Shaping a minibinder against RimM

The surface covered by this binder ran from a group of hydrophobic side chains in the first half of the target, across a linker, to the strands and loops of the second half. The target was the ribosome maturation factor RimM from Bacillota, and the binder had 75 residues. All structures were modelled, and each outcome came from comparing predicted interfaces, with nothing measured.

Target sequence: MLKRFLETGQIVGTHGLKGEVRVNPWCDSPDFLKGFTGFYLDNGKTFIKANSIRIHRSIALIKFEGIDDIDEAAKLIKKVIYIDREWVKLPEGSYFEQDLLGLKVVDAETQKVYGTLGEVSKTGANDIYRIDSDGRKTWIPAIKDVVKSVDIENGIMFITPLKGLFDDEN

Starting binder: MERRRRLREYNPNAEPDEEDTRELIEAFRALVARHPNHPEAQRKFREIMERVRAGAATYKEILKAYVEVFNLLQQ

Co-folded model of the target and the binder:
Amino acid sequence: MLKRFLETGQIVGTHGLKGEVRVNPWCDSPDFLKGFTGFYLDNGKTFIKANSIRIHRSIALIKFEGIDDIDEAAKLIKKVIYIDREWVKLPEGSYFEQDLLGLKVVDAETQKVYGTLGEVSKTGANDIYRIDSDGRKTWIPAIKDVVKSVDIENGIMFITPLKGLFDDEN
Amino acid sequence: MERRRRLREYNPNAEPDEEDTRELIEAFRALVARHPNHPEAQRKFREIMERVRAGAATYKEILKAYVEVFNLLQQ
Repeated sequence: MLKRFLETGQIVGTHGLKGEVRVNPWCDSPDFLKGFTGFYLDNGKTFIKANSIRIHRSIALIKFEGIDDIDEAAKLIKKVIYIDREWVKLPEGSYFEQDLLGLKVVDAETQKVYGTLGEVSKTGANDIYRIDSDGRKTWIPAIKDVVKSVDIENGIMFITPLKGLFDDEN
Repeated sequence: MERRRRLREYNPNAEPDEEDTRELIEAFRALVARHPNHPEAQRKFREIMERVRAGAATYKEILKAYVEVFNLLQQ
């Protein structure tokens, strides 16, 4: 099932006395957050307008509307902030990690099911994906030769695996 | 600080540069260093590094070797 509300950061502290919060971004660039006028809290249940967003080092400092002193800001600590999926047009080939987790991984030609995508790990220019099947874990590289297409809406990743990774079926 | 659920870009047309190759090699070296008592992982790293030092290894070949070692370490 495609999630409408995407996690994009977590409130980790207060800043100053006038209600700003410190947000740890869960995106590769903190500047990504400055593109929005507000965020959802409570897993998409509560929208709150951001009156200002500024970046300090790797932390976003956000002044939410209606949060005007340190005591009100402190009540937000640990809350996750969300964006609406419809607010974002990712470049072709870009994905949120949370949209990749749980995908069914199948062979692009035979449609054989290899398992479920359980982890994304960083390796410099390319990620590697862990495919889980009945307790077995197999890593594949996230490159064009291997990952042929990704259907986020239907929850399927189509692959052509490297020789030897899944050949134990004989 | 938690670093989960990052925006991750998969771009099949991206071409790796020399810095990408260096980062991959350092990740591979670190992985192998965490498993000093795994002779097959150590051997695979030495073999690919011989080819790298000879100028005979592509980025994709290094990545394939890295993934093979990851899979060996899952057993």

The binder laid its N-terminal loop along the target's Gly93 to Glu97 and its third helix against the target's Trp139 to Ile143. Each trial changed the best design so far.

Trial 1 combined the loop changes R8F and Y10T, and was predicted to be beneficial. Arg8 had formed a salt bridge with the target's Asp127 but lay near the positive Lys122, whereas Phe8 rested against Asp28 and Glu97. Thr10 took over the backbone pairing with the target's Tyr95 and hydrogen-bonded to Asp127 and Tyr129, leaving Tyr10's site by Ala142 and Val147. The loop had apparently shifted register. Neither change could be credited alone, and both were kept.

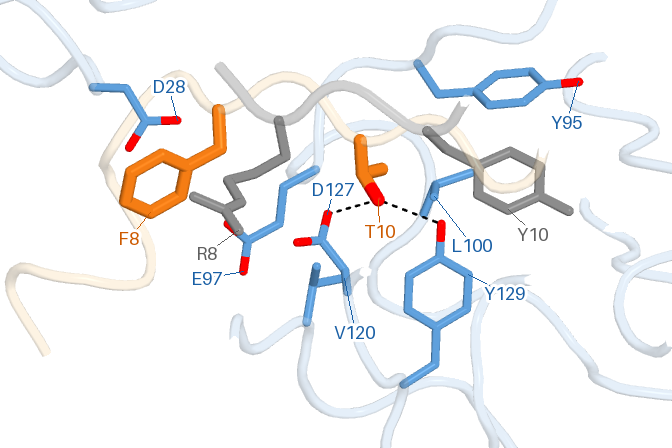
Y10T and R8F near the target's Asp28, Tyr95, Asp127 and Tyr129, with old side chains gray, new ones orange and target residues blue. Only one of the repeated predictions is pictured each time, with dashes for its possible hydrogen bonds; a bond that most other predictions lack is treated as absent in the text.

Trial 2, E2N, came out neutral in the prediction and was not kept. Glu2, near the binder's tip, had only grazed the target's Asn24 and Trp26, and Asn2 found no lasting partner.

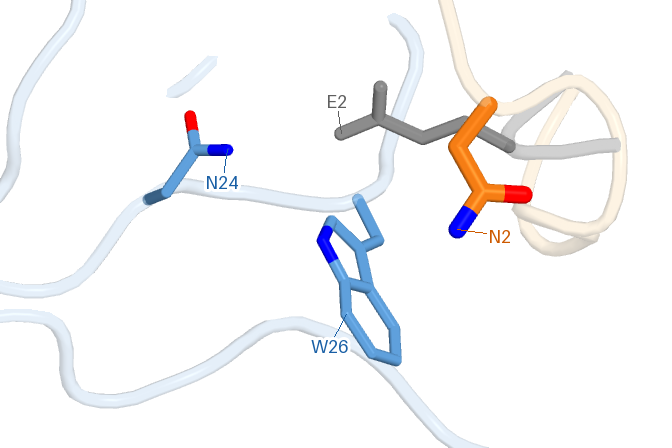
E2N beside the target's Asn24 and Trp26.

In trial 3, K64R in helix 3 was predicted to make no real difference. Arg64 reached the target's Leu162 where lysine had made no stable contact, but that brought no evident gain, and lysine stayed.

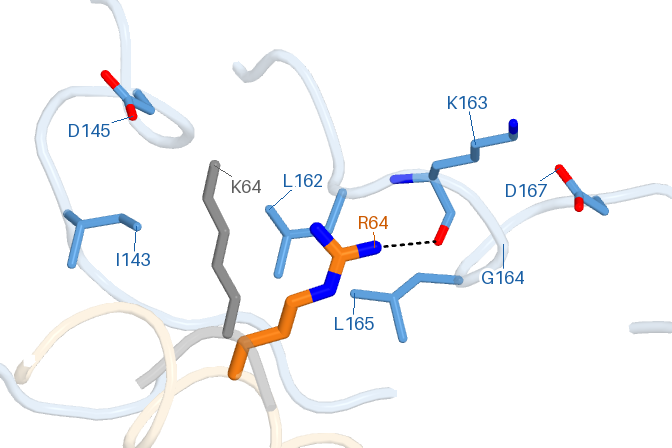
K64R near the target's Leu162 and Lys163.

Trial 4 paired N11Q with N71K, a combination predicted to be deleterious. In the loop, Gln11 traded a hydrogen bond to the target's Ser94 for one to the Glu92 backbone. In helix 3, Asn71 had lain against the target's Trp139 and hydrogen-bonded to its backbone, while Lys71 hardly reached it. Either change could have been responsible, and both were dropped.

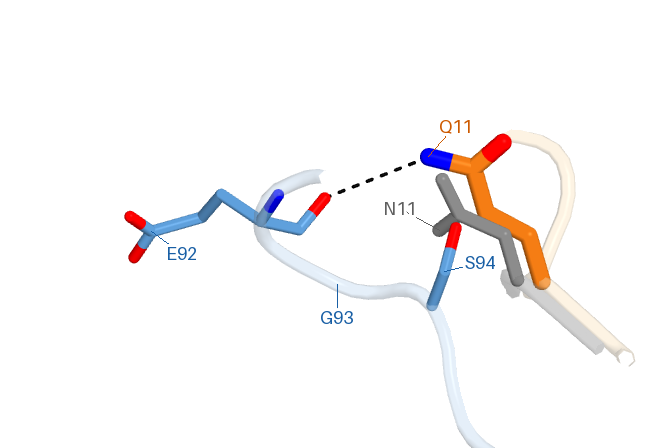
N11Q beside the target's Glu92, Gly93 and Ser94.

For trial 5, N71Y alone, the prediction was strongly deleterious. Tyrosine still touched the target's Trp139 but lost the backbone hydrogen bond, and the binder's loop contacts shifted too. A short amide seemed to suit this strand edge better than a bulky ring, so Asn71 remained.

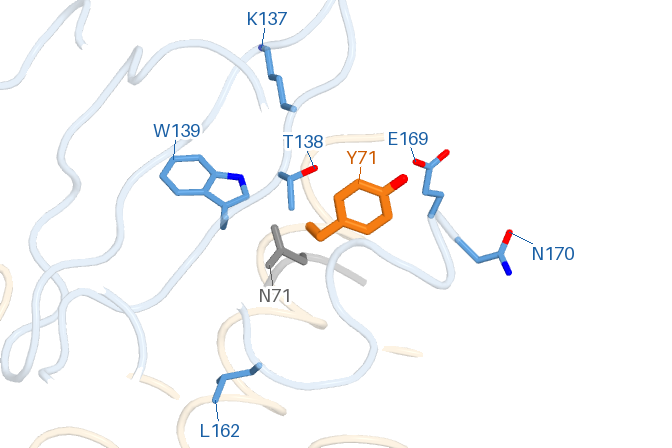
N71Y near the target's Lys137, Thr138 and Trp139.

Trial 6 made D20E in helix 1, with a neutral predicted effect. Both acids rested on the target's Ala125, so the extra length added no partner and was not adopted.

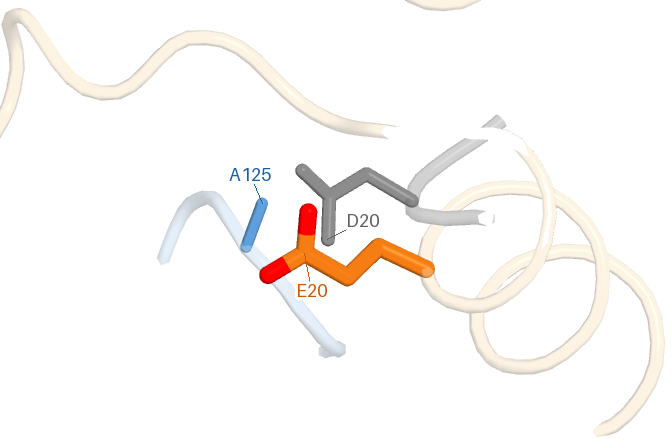
D20E beside the target's Ala125.

Trial 7 brought together L7I, F8I and N71R, and was predicted to be severely deleterious. Leu7 had sat among the target's Leu6, Cys27, Phe32 and Phe96, with Phe8 at Glu97 and Asn71 at Trp139. The model could not place the altered binder reliably, so its contacts offered no explanation. All three changes were discarded.

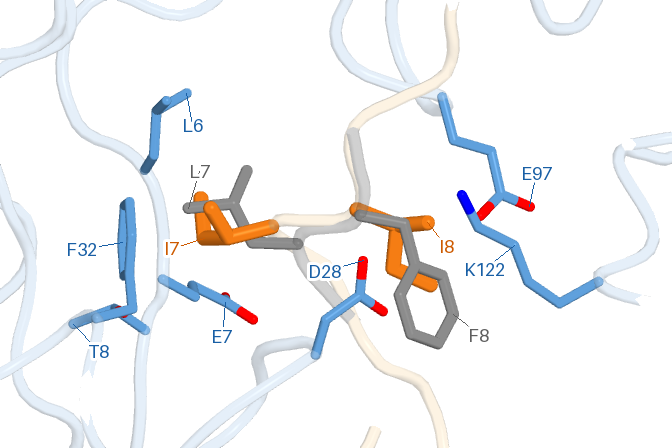
L7I and F8I near the target's Leu6, Asp28, Phe32 and Glu97.

Trial 8, L7F with K64L, was neutral by prediction. Phe7 filled the same hydrophobic pocket as leucine and reached the target's Ile83, but lost the backbone bond to Trp26. Leu64 met the target's Leu162. Gains and losses may have cancelled, and neither change was retained.

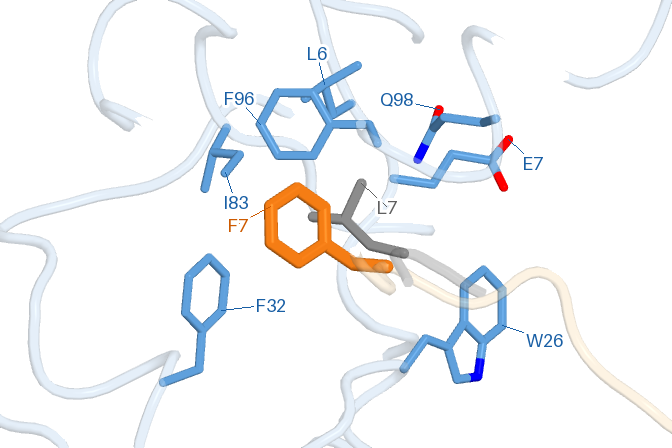
L7F among the target's Leu6, Phe32, Ile83 and Phe96.

E68D, in trial 9, was predicted to be neutral and was set aside. Neither acid at this helix 3 position held any contact with the target.

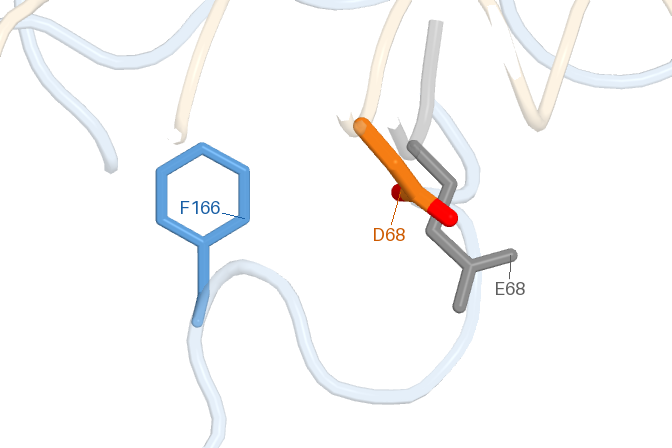
E68D with the target's Phe166.

Trial 10 introduced E61L and F70E in helix 3, and the predicted effect was deleterious. Position 61 stayed clear of the target. Glu70 replaced a ring on the target's Trp139 with a charge against Trp139 and Ile128. Shielding a carboxylate from water is costly, making F70E the likelier cause, though it was not tested alone. The pair was dropped.

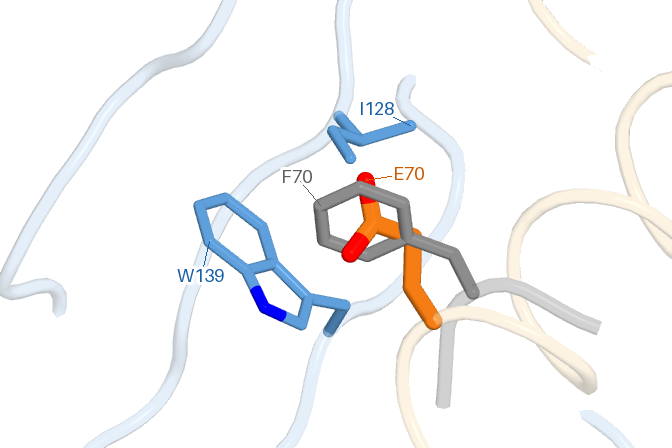
F70E beside the target's Ile128 and Trp139.

In trial 11, the loop changes R3E, A14F and E15D were together predicted to be deleterious. Position 3 remained unengaged, Phe14 gained contact with the target's Ala125 and Asn126, and Asp15 formed a salt bridge with Lys144. However, the binder's Asn11 and Pro12 lost contacts, so the local gains may have pulled the loop out of place. None was kept.

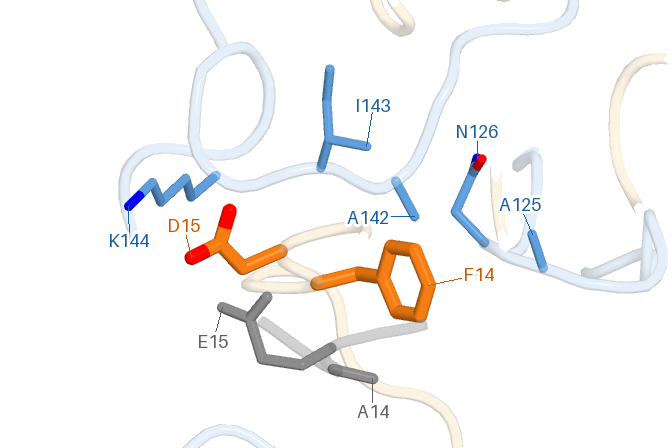
A14F and E15D near the target's Ala125, Asn126 and Lys144.

Trial 12 made L7G, which the model predicted to be beneficial. Glycine gave up leucine's contacts, and the neighbouring Phe8 moved into the pocket, against the target's Leu6, Cys27 and Phe32. Since a ring at position 7 had shown no gain, the advantage plausibly came from a flexible glycine letting the pocket be filled from position 8. Gly7 joined the best design so far.

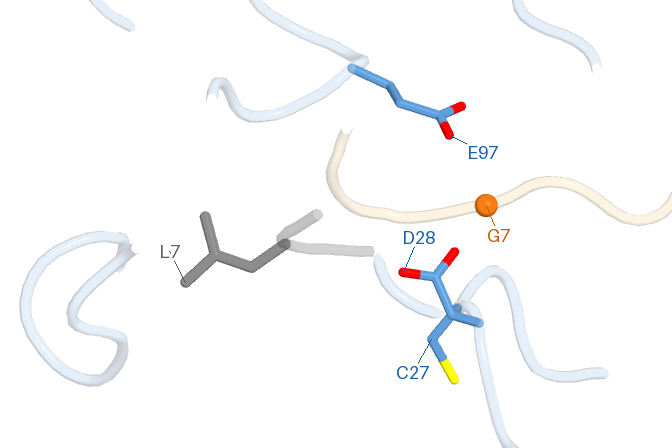
L7G near the target's Cys27, Asp28 and Glu97, with the old binder laid onto the new pose.

Trial 13, V67G with F70L, gave a strongly deleterious prediction. Leu70 preserved phenylalanine's contacts with the target's Ile128 and Trp139. Gly67 lost valine's packing on Ile140 and Pro141, and the binder's Asn71 lost its bond to the Trp139 backbone. Glycine leaves a cavity and destabilizes helices, so it was the more probable culprit. Both changes were rejected.

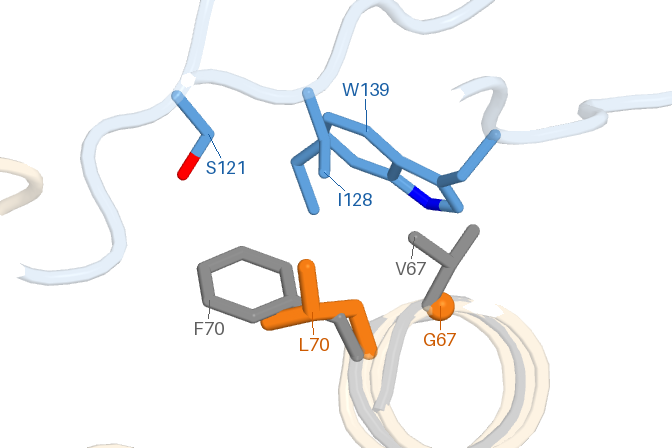
F70L and V67G near the target's Ile128 and Trp139, with the old binder laid onto the new pose.

In trial 14, F70V by itself was predicted to be beneficial and was carried forward. Valine kept contact with the target's Trp139, though not Ile128 in this model, and the binder's Gln74 gained a hydrogen bond to Trp139. A smaller nonpolar side chain may have let the end of the helix settle more closely.

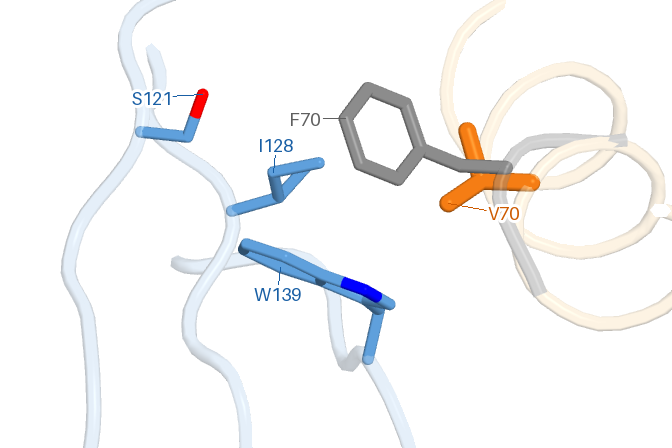
F70V near the target's Ser121, Ile128 and Trp139.

Trial 15 combined A14R, K64L and Q74D, for a beneficial predicted result. Arg14 lay against the target's Asn126, which alanine had only brushed, and Leu64 touched Leu162 as lysine now did. Asp74 kept the hydrogen bond to Trp139 and exchanged a bond to the target's Lys137 backbone for a salt bridge with its side chain. That charge pairing was a plausible contributor, but no change was isolated. All three were kept.

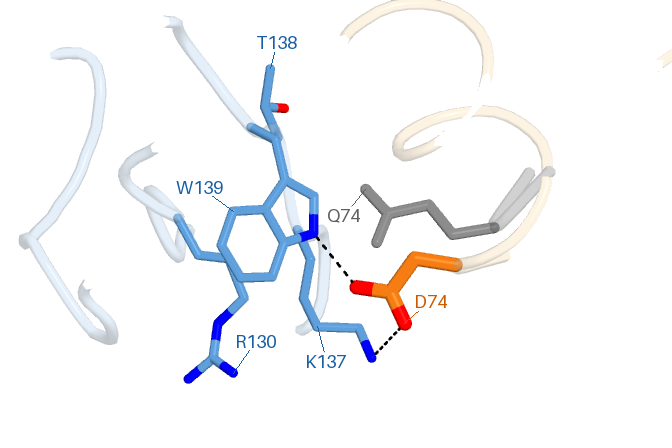
Q74D near the target's Arg130, Lys137 and Trp139.

Trial 16, F8Y with R14Y, was predicted to be deleterious and was abandoned. Tyr14 stayed on the target's Asn126 and added a hydrogen bond through its backbone. Tyr8 retained the target's Phe32 and Phe96 but lost Leu6, Cys27 and Ile83, suggesting that a hydroxyl fitted poorly in this nonpolar pocket, although the two effects could not be separated.

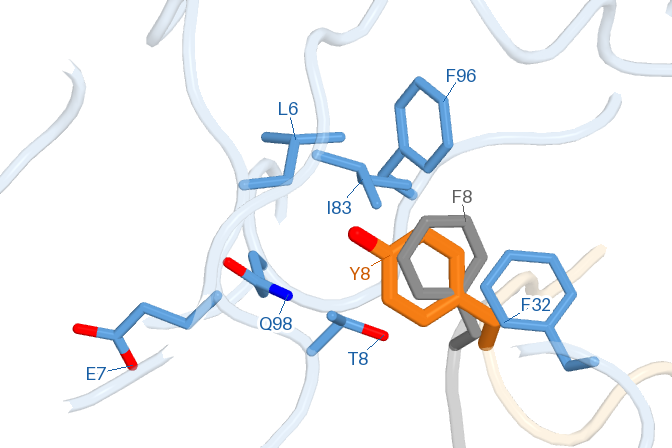
F8Y among the target's Leu6, Phe32, Ile83 and Phe96.

In trial 17, T10V was predicted to be strongly deleterious. Valine has nearly the shape of threonine and kept the backbone pairing with the target's Tyr95, but it could not hydrogen-bond to Asp127 and Tyr129. Other bonds along the binder's loop also disappeared. The hydroxyl therefore appeared to anchor the loop, and Thr10 stayed.

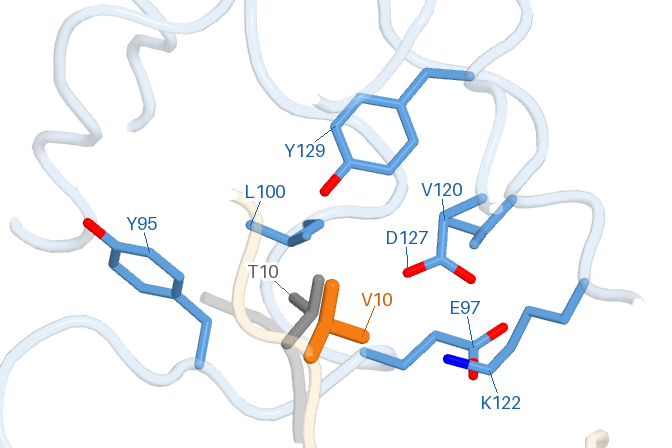
T10V near the target's Tyr95, Asp127 and Tyr129.

The best design overall came from trial 15 and carried L7G, R8F, Y10T, A14R, K64L, F70V and Q74D. Its interface was modelled with confidence and predicted to be far better than the starting one.

Final binder: MERRRRGFETNPNREPDEEDTRELIEAFRALVARHPNHPEAQRKFREIMERVRAGAATYKEILLAYVEVVNLLDQ

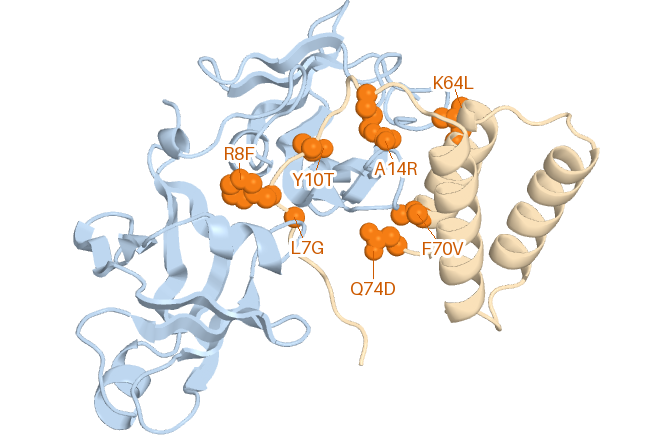
The final complex, with the target pale blue, the binder pale orange and side chains that differ from the start as orange spheres.

For this target, the predictions favored two anchoring regions. In the binder's loop, they favored glycine at 7, phenylalanine at 8 in the pocket around the target's Phe32 and Phe96, and threonine at 10 to bond with the target's Asp127 and Tyr129. Along helix 3, they favored compact nonpolar side chains at 67 and 70 around the target's Trp139, with asparagine at 71 bonding to its backbone. An acid at 74 facing the target's Lys137 had more tentative support, while the substitutions at binder positions 2, 20 and 68 mattered little.

The predictions argued most clearly against removing the hydroxyl at 10 or placing a bulky ring at 71. On the weaker evidence of combined changes, they also disfavored tyrosine at 8, glycine at 67 and a negative charge at 70.